Student: The target is a PAS domain-containing protein from Zhouia.

Target sequence: MKTLKSSGAPLVCWDIYGSFMKDQTNLINKQNDLEVLSYLKKLNRWKTDIHSIVDQVHYDALVLTDTKQEIKWISKGFKQMTGYSIKNTIGRKPKFLQGKDTCPTTLNFIRRMLREQVPFSAKLTNYRKNGEAYHCQINVIPLKNNQNRTTHFIALENETQYNR

Starting binder: NKKEKLKEIEEMKKILKKELKEAEKIEEYFDKTGPSEEADNAVFFMISMLYAMLDELDKQEKEL

Backbone model:
């Protein structure tokens, strides 16, 4: 990355360059996510077309859980969003992301929708590994196998901004 | 037979767990040093696949 201090380069040039580099990183991460999900689809015999869903929408992070809510996989974007590595997340339930400002009514709604095994959306406050609160919209989709049984849930997550 | 299949699964899990442990050491090093995005993505992908393979072997073991 070249320094631009001495020349006074226009801010619009830096904004365009930064946006382009972010777009290239997002494409690489999405390709890797799709490859892992393709492998997991074969292993679990999912009939749900998760590949098309993930390919067509914007997300900051993905989290895959089983029916016990234990994390089986996270995307690179999840590590970037939360600071937690794969090692520090696999086998844990996502509740470790919650904290004092996470709304109990929202948690009860999420718990009910997971029990009913239906697609749903929710917004909640979570906490990064460094303790910083962040606001997140999740879109959760149950993944059904070829016997029409839900085996996993995938959450597509987007960090949101709040004006306080 | 069932006994031979269980032995094969256990031997494969041992190999994959060793590889996972080494990959996780590399990830921890990368977290501290900030290497190229390509190297970081490759290690993350490898760890992801190793966990998926171990989970599949656990399932096969339970089905025996």
């Amino acid at each position: 990355m070249k320094t631009l201090k001495s020349s006074g380069a226009p801010l619009v040039c830096w904004d365009i360059y930064g946006s382009f580099m972010k777009d290239q990183t997002n494409l690489i991460n999405k390709q890797n996510d799709l490859e892992v999900l393709s492998y997991l689809k074969k292993l679990n015999r999912w009939k749900t077309d998760i590949h098309s869903i993930v390919d067509q929408v914007h997300y900051d992070a993905l989290v895959l859980t089983d029916t016990k809510q234990e994390i089986k996989w996270i995307s690179k974007g999840f590590k970037q969003m939360t600071g937690y590595s794969i090692k520090n997340t696999i086998g844990r339930k996502p509740k470790f992301l919650q904290g004092k400002d996470t709304c109990p009514t929202t948690l009860n709604f999420i718990r009910r929708m997971l029990r009913e095994q239906v697609p749903f959306s929710a917004k909640l406050t979570n906490y990064r590994k460094n303790g910083e609160a962040y606001h997140c919209q999740i879109n959760v989709i149950p993944l059904k196998n070829n016997q029409n049984r839900t085996t996993h849930f995938i959450a597509l997550e987007n960090e949101t901004q709040y004006n306080r | 037979n069932k006994k031979e299949k269980l032995k094969e699964i256990e031997e494969m899990k041992k190999i994959l767990k060793k590889e996972l442990k080494e990959a996780e050491k590399i990830e921890e090093y990368f977290d501290k040093t900030g290497p190229s995005e390509e190297a970081d993505n490759a290690v993350f992908f490898m760890i992801s696949m190793l966990y998926a393979m171990l989970d599949e072997l656990d399932k096969q073991e339970k089905e025996l």

All structures and binding changes here are predictions, not measurements.

Does Asp31Gln + Glu37Leu + Lys59Leu reduce the binder's hold? Originally, Asp31 and Glu37 form salt bridges with target Lys79 and Lys76, and Lys59 hydrogen-bonds to target Asn44.

Tutor: No, the predicted hold is about the same, so the starting design remains the parent, our best so far. Both bridges disappear, while Leu37 rests against target Thr25 and Leu59 against target Leu43. Nonpolar contact may offset the lost polar interactions.

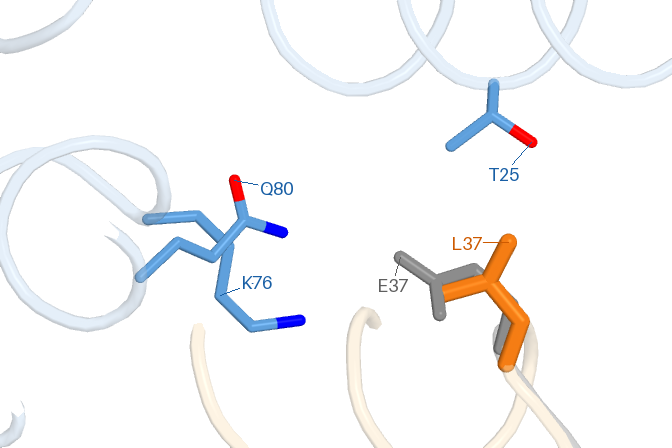
Glu37Leu is shown with the old side chain gray, the new one orange, and target Thr25, Lys76 and Gln80 blue. Here and below, any dashes link polar atoms that lie close in one sampled model; some don't hold up in repeat predictions, and the text doesn't count them.

Student: In Glu19Gln + Ile47Val + Glu56Asp, the old Glu19 has no steady contact, Ile47 touches target Ile86, and Glu56 touches target Leu43. True or false: this candidate binds less tightly than the parent.

Tutor: True, predicted binding is far weaker. Val47 and Asp56 keep the same partners, so the contacts don't explain the drop.

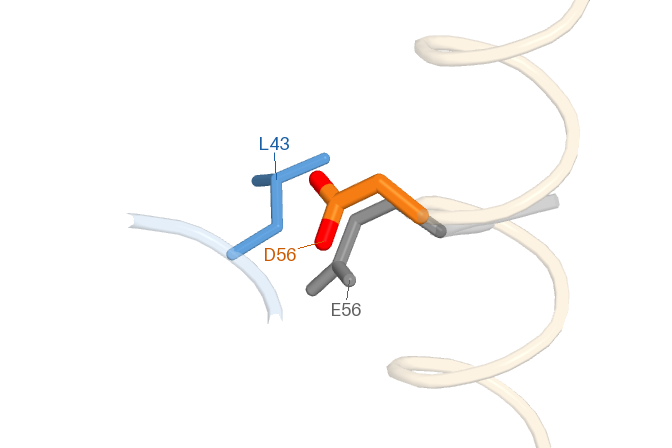
Glu56Asp is shown beside target Leu43.

Student: Does Glu24Asp + Glu27Phe + Asp31Leu improve or worsen binding? Glu24 lies against target Lys87, and the other two pair with target Lys79.

Tutor: It worsens predicted binding. Phe27 meets target Lys76, but Asp24 and Leu31 only graze their partners. Losing both bridges to target Lys79, plus binder Asp40's bridge to target Lys76, probably contributes.

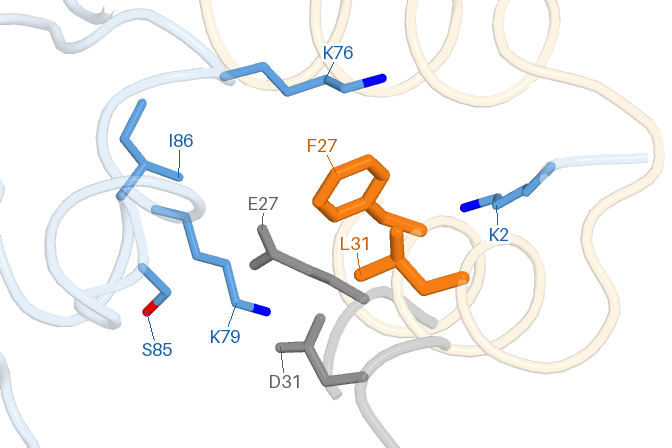
Glu27Phe + Asp31Leu appears with target Lys76, Lys79, Ser85 and Ile86.

Student: Binder Asp31 pairs with target Lys79, and binder Met53 touches target Tyr39. Does Asp31Glu + Met53Phe loosen the hold?

Tutor: Yes, the modelled hold is greatly reduced. Glu31 keeps the bridge, while Phe53 contacts target Leu43 instead, and binder Ala52 loses target Tyr39. The rigid ring may fit poorly, though its effect isn't isolated.

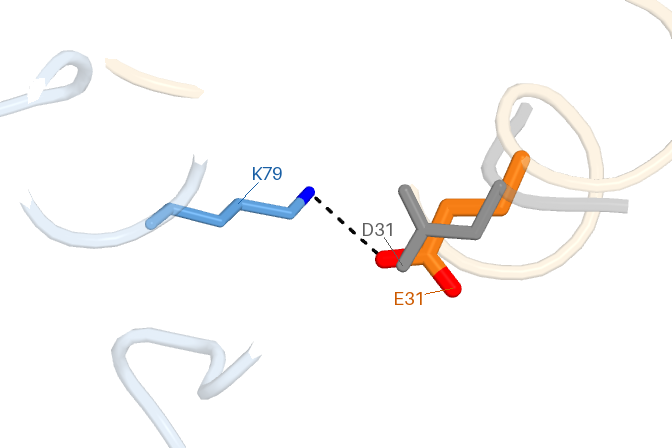
Asp31Glu is shown beside target Lys79.

Student: Ser48Leu + Met49Tyr changes a serine hydrogen-bonded to target Trp73 and a methionine touching target Val36 and Tyr39. True or false: it binds less tightly.

Tutor: True, by a wide predicted margin. Leu48 touches target Trp73 and Ile86 but cannot make the hydrogen bond, and Tyr49 keeps the methionine's partners. Binder Phe45 and Met53 each lose a contact, suggesting that the added bulk crowds the interface.

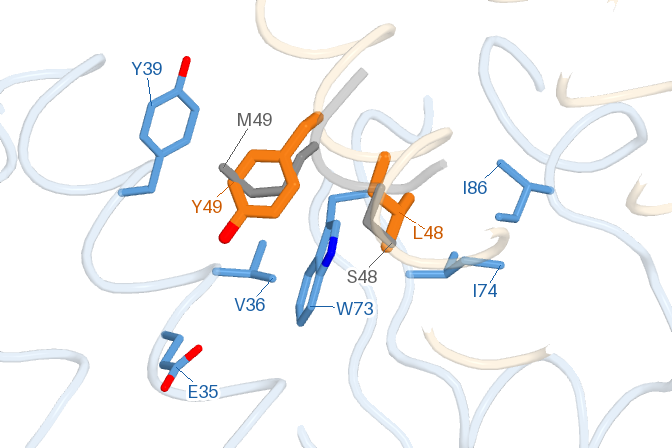
Ser48Leu + Met49Tyr appears with target Val36, Tyr39, Trp73 and Ile86.

Student: Does Glu24Gln + Tyr51Arg + Lys59Arg help or hurt? Tyr51 lies on target Ile86 and Ile90, while Glu24 and Lys59 reach target Lys87 and Asn44.

Tutor: It hurts predicted binding badly, and the binder can no longer be placed reliably. One possible cause is that charged arginine suits those two isoleucines less well than an aromatic ring does.

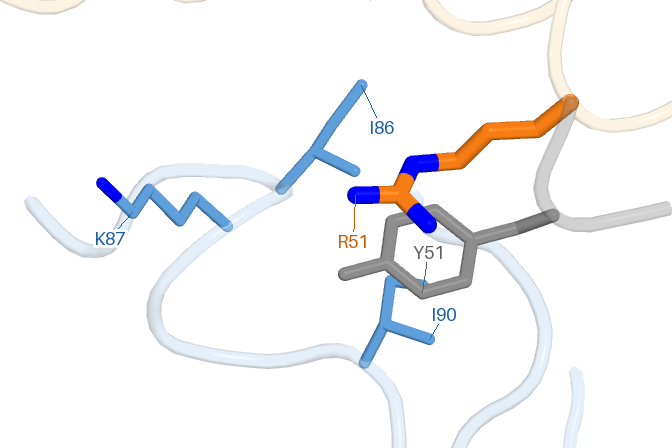
Tyr51Arg is shown with target Ile86, Lys87 and Ile90.

Student: Binder Asp40 bridges to target Lys76, and binder Phe44 nestles among target Ile74, Ser75, Lys76, Lys79 and Ile86. Does Asp40Lys + Phe44Asn reduce the hold?

Tutor: Yes, the computed hold is reduced. Asn44 hydrogen-bonds to target Asn32 but keeps only Lys76 of the ring's partners, and Lys40 scarcely reaches that lysine. Lost packing and neighbouring positive charges could both matter.

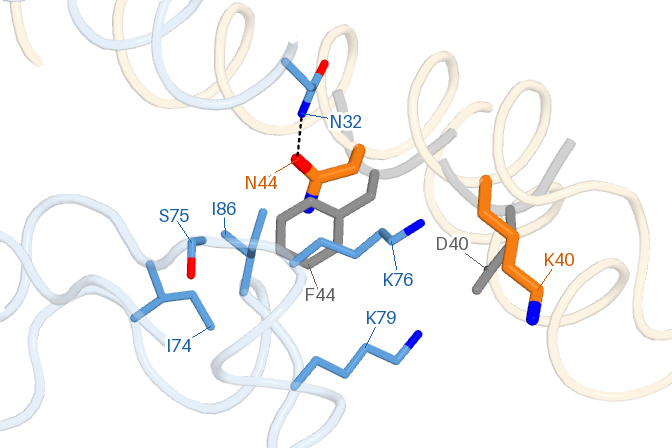
Asp40Lys + Phe44Asn appears with target Asn32, Ile74, Lys76 and Ile86.

Student: Asp40Gln + Ala52Leu changes that same bridging aspartate and an alanine touching target Tyr39. True or false: binding weakens.

Tutor: False; it is predicted to tighten, and this candidate becomes the parent. Gln40 only brushes target Lys76, but Leu52 reaches target Leu40 and Trp73. Leucine plausibly fills hydrophobic space that alanine leaves empty, although the two substitutions aren't tested separately.

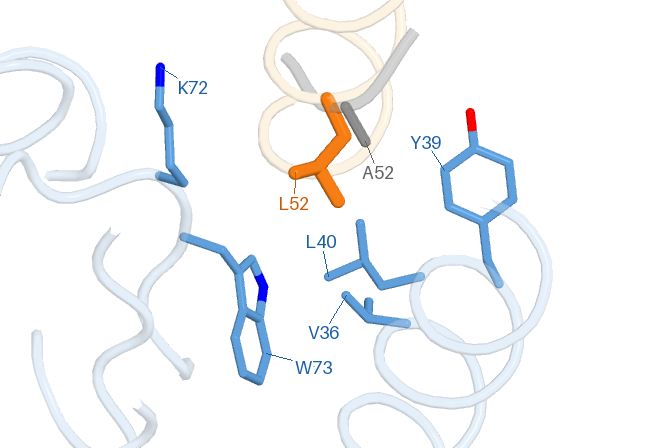
Ala52Leu is shown with target Tyr39, Leu40 and Trp73.

Student: Can you tell me whether Phe44Leu + Glu56His improves or worsens binding? Phe44 still occupies its patch around target Ile74 and Ile86, and Glu56 touches target Leu43.

Tutor: It worsens it sharply in the prediction. His56 keeps its partner, but Leu44 retains only target Lys76, and binder Asn41 and Phe45 also lose contacts. A branched side chain may be a poor substitute for a flat ring here.

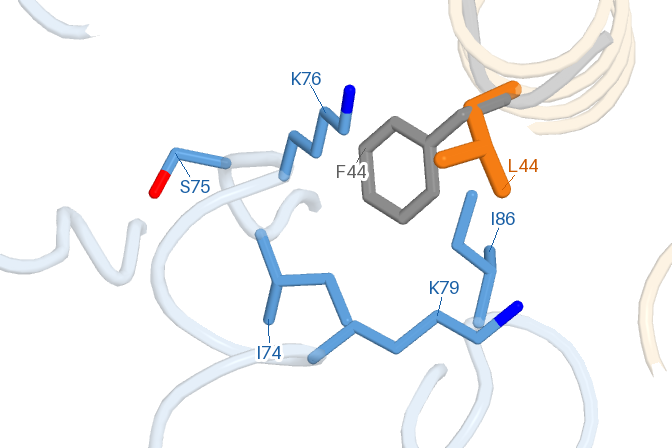
Phe44Leu appears with target Ile74, Ser75, Lys76, Lys79 and Ile86.

Student: Phe44Pro + Phe45Asn + Glu56Asp changes those two positions again, along with Phe45, which lies against target Asn32, Glu35 and Val36. Does the hold suffer?

Tutor: Yes, the expected hold is far weaker, with no trustworthy bound arrangement. Two aromatic rings are gone and proline tends to disrupt helices, so the binding face may be compromised.

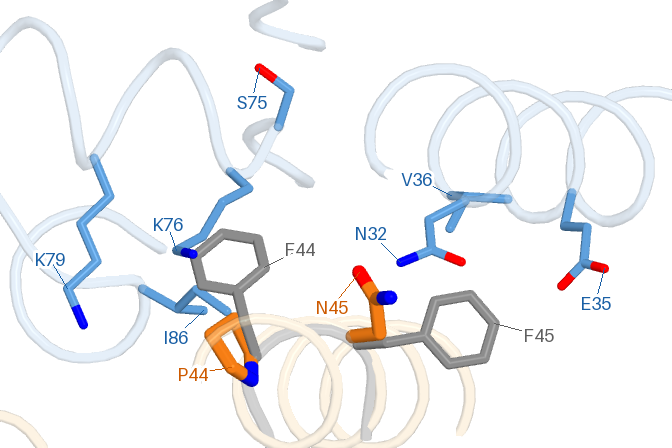
Phe44Pro + Phe45Asn is laid onto the parent's pose, near target Asn32, Val36, Lys76 and Ile86.

Student: In Glu27Asp + Glu37Lys + Asp55Ala, the original acids pair with target Lys79, Lys76 and Lys72, respectively. True or false: this candidate binds less tightly.

Tutor: True, much less tightly as modelled. Asp27 keeps its bridge, but Lys37 just skims target Thr25 and Ala55 has no steady partner. Removing two bridges while adding positive charge near target lysines is the likely cost.

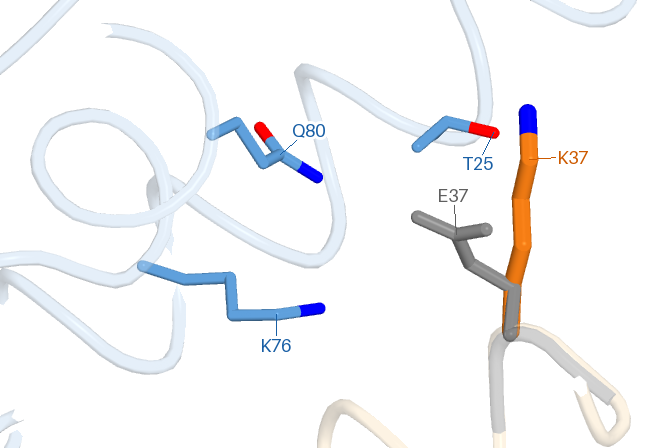
Glu37Lys is shown with target Thr25, Lys76 and Gln80.

Student: Is Glu24Asp + Phe45Asn + Asp55Asn better or worse? Glu24 touches target Lys87, Phe45 covers target Asn32, Glu35 and Val36, and Asp55 pairs with target Lys72.

Tutor: Worse, according to the prediction. Asp24 keeps its contact, while Asn45 and Asn55 hydrogen-bond to target Asn32 and Lys72. Those bonds apparently don't repay the lost ring packing and salt bridge.

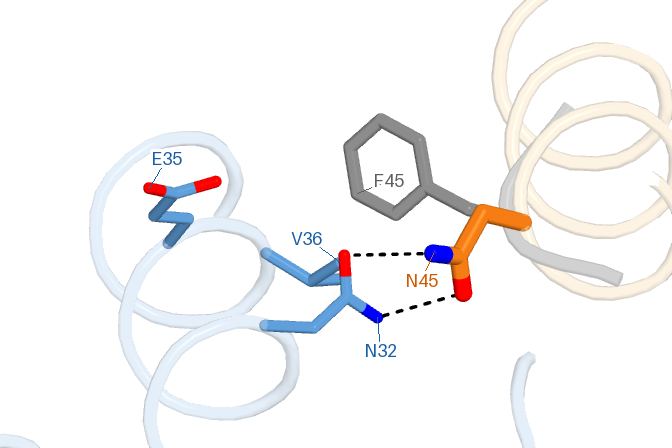
Phe45Asn appears with target Asn32, Glu35 and Val36.

Student: Binder Phe30 makes no lasting target contact, and binder Glu56 touches target Leu43. Does Phe30Tyr + Glu56Asp weaken the hold?

Tutor: No, the predicted hold becomes firmer, making this the new parent. Tyr30 still has no steady partner and Asp56 still touches target Leu43, so the contacts offer no explanation. Glu56Asp also appears in two much poorer candidates, which shows the risk of judging one substitution by its group.

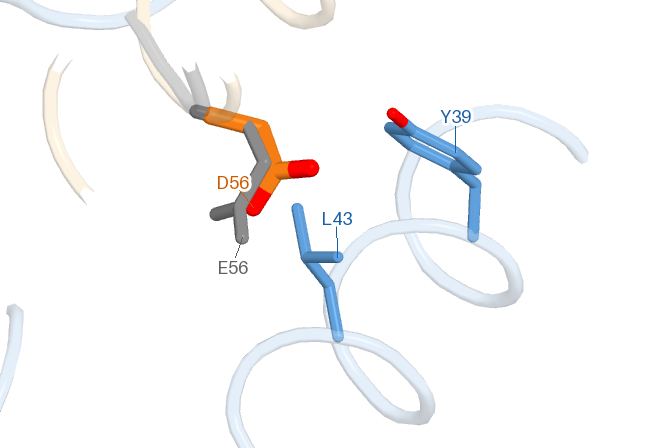
Glu56Asp is shown with target Tyr39 and Leu43.

Student: Take Asp31Gln + Asn41Asp + Tyr51Lys. Asp31 pairs with target Lys79, Asn41 hydrogen-bonds to target Asn29 and Lys76, and Tyr51 covers target Ile86 and Ile90. True or false: binding weakens.

Tutor: True, computed binding falls steeply, and the binder's placement is uncertain. Both candidates with a positive charge at binder position 51 behave this way, which casts suspicion on that charge without isolating it.

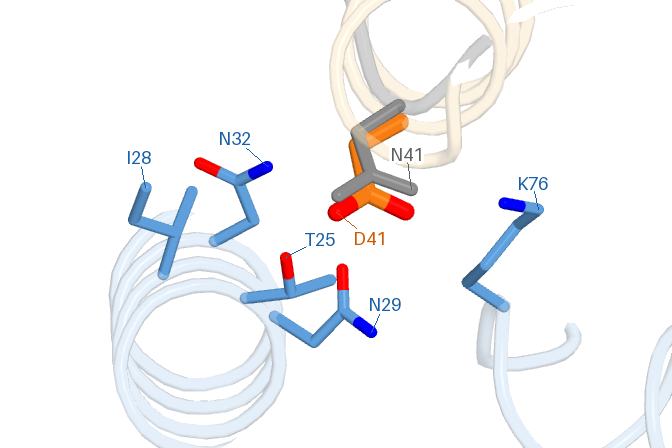
Asn41Asp is overlaid on the parent's pose, near target Asn29, Asn32 and Lys76.

Student: Does Pro35Ala + Asn41Ser + Phe44His improve or worsen binding? Pro35 sits in the binder's loop without a steady target contact, Asn41 bonds to target Asn29 and Lys76, and Phe44 fills the patch around target Ile74.

Tutor: It improves predicted binding, and all three substitutions pass into the parent. His44 keeps most of the ring's packing and adds hydrogen bonds to the backbone of target Ile74 and Lys76. Ser41 keeps the bond to target Asn29, and binder Ser48 regains one to target Trp73. Histidine may suit the site by being both flat and polar, though the credit could be shared.

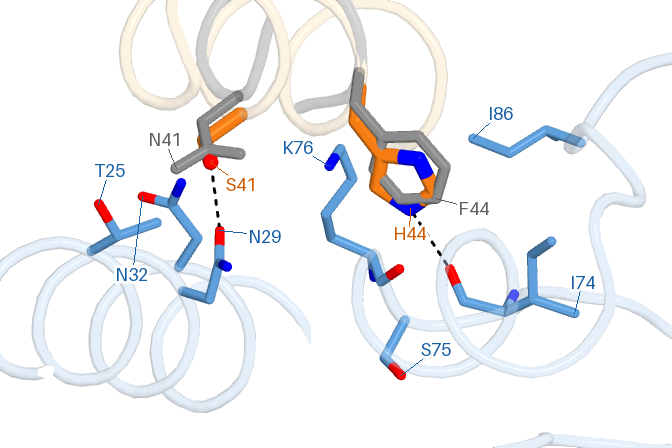
Asn41Ser + Phe44His appears with target Asn29, Ile74, Ser75, Lys76 and Ile86.

Student: Does Glu27Asn + Gln40Ile + Met53Glu reduce the hold? Glu27 bridges to target Lys79, while Gln40 and Met53 only graze target Lys76 and Tyr39.

Tutor: Yes, the modelled hold is much reduced. Ile40 settles against target Lys76, but Asn27 loses contact, Glu53 remains marginal, and binder Glu37 loses a hydrogen bond to target Gln80. The missing bridge may contribute, as may a new charge near the hydrophobic patch.

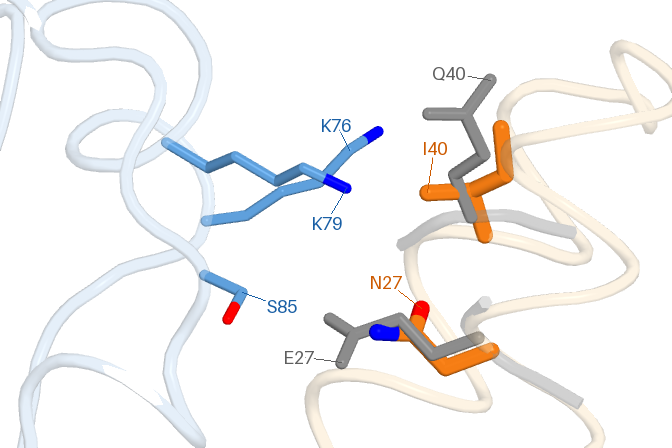
Glu27Asn + Gln40Ile is shown with target Lys76, Lys79 and Ser85.

Student: Glu27Gln + Glu38Ser changes that same bridging glutamate and another resting on target Ile28. True or false: it binds less tightly.

Tutor: False; predicted binding is roughly equal, and the parent stays. Gln27 touches target Lys79 without a salt bridge, and Ser38 has no steady contact. That bridge seems dispensable, perhaps because binder Asp31 still pairs with the same lysine.

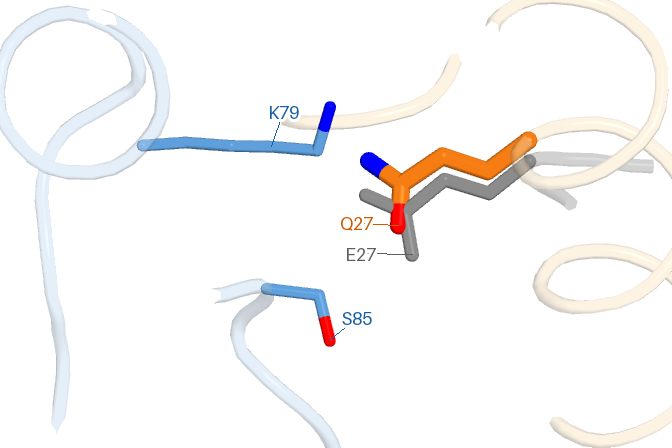
Glu27Gln appears with target Lys79 and Ser85.

Student: Does Gln40Trp + His44Tyr help or hurt? Gln40 hardly reaches target Lys76, and His44 bonds to the backbone of target Ile74 and Lys76.

Tutor: It hurts predicted binding. Trp40 lies against target Lys76 and Lys79. Tyr44 bonds to the backbone of target Ile74 and Ser75 but loses the packing against Ile74. The larger rings may fit less comfortably despite their new contacts.

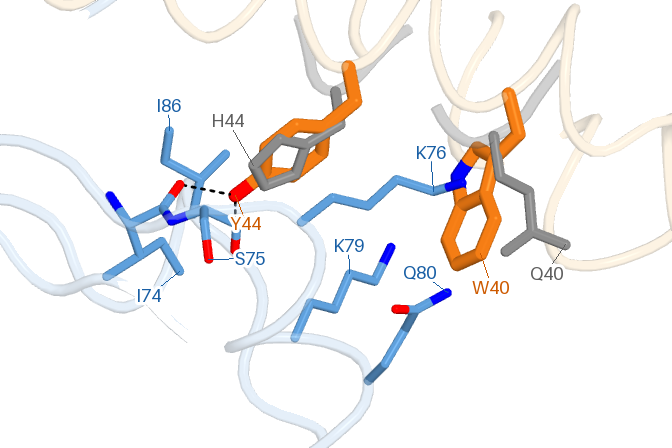
Gln40Trp + His44Tyr is shown with target Ile74, Ser75, Lys76 and Lys79.

Student: Which design is best overall?

Tutor: The one carrying Phe30Tyr + Pro35Ala + Asp40Gln + Asn41Ser + Phe44His + Ala52Leu + Glu56Asp. It is predicted to bind far better than the start, with a confidently modelled interface.

Its sequence: NKKEKLKEIEEMKKILKKELKEAEKIEEYYDKTGASEEAQSAVHFMISMLYLMLDDLDKQEKEL

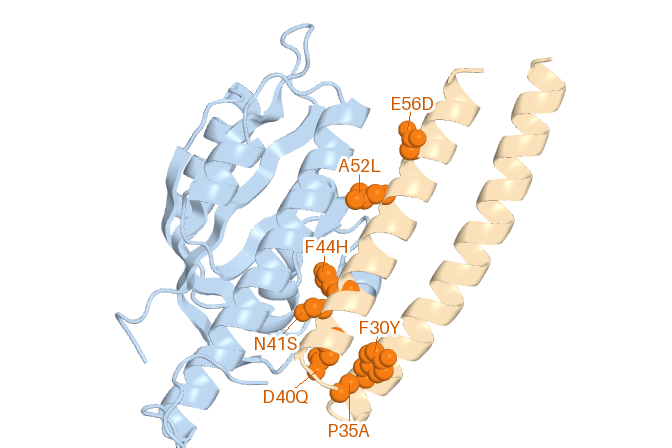
The final complex has the target pale blue and the binder pale orange, with side chains that differ from the start as orange spheres.

Student: What does this target want from a binder?

Tutor: The predictions favor a closely fitted, largely nonpolar face on the binder's second helix. Phe45 covers target Val36, Met49 meets target Tyr39, Leu52 reaches target Leu40 and Trp73, and Ile47 and Tyr51 rest on target Ile86. Within that face, they favor a compact polar ring at position 44, where histidine bonds to the target backbone, and small hydrogen-bonding residues at 41 and 48. Around it, acids at binder positions 27, 31, 37 and 55 complement target Lys79, Lys76 and Lys72, although some bridges can be spared.

Because the substitutions come in groups, the warnings are inferences. On the binder, the predictions argue against positive charge at 37 or 51, losing the ring at 44 or 45, and giving up both acids facing target Lys79. They also discourage extra bulk at 48, 49 or 53, and favor placing it at 52, where a leucine appears to have room.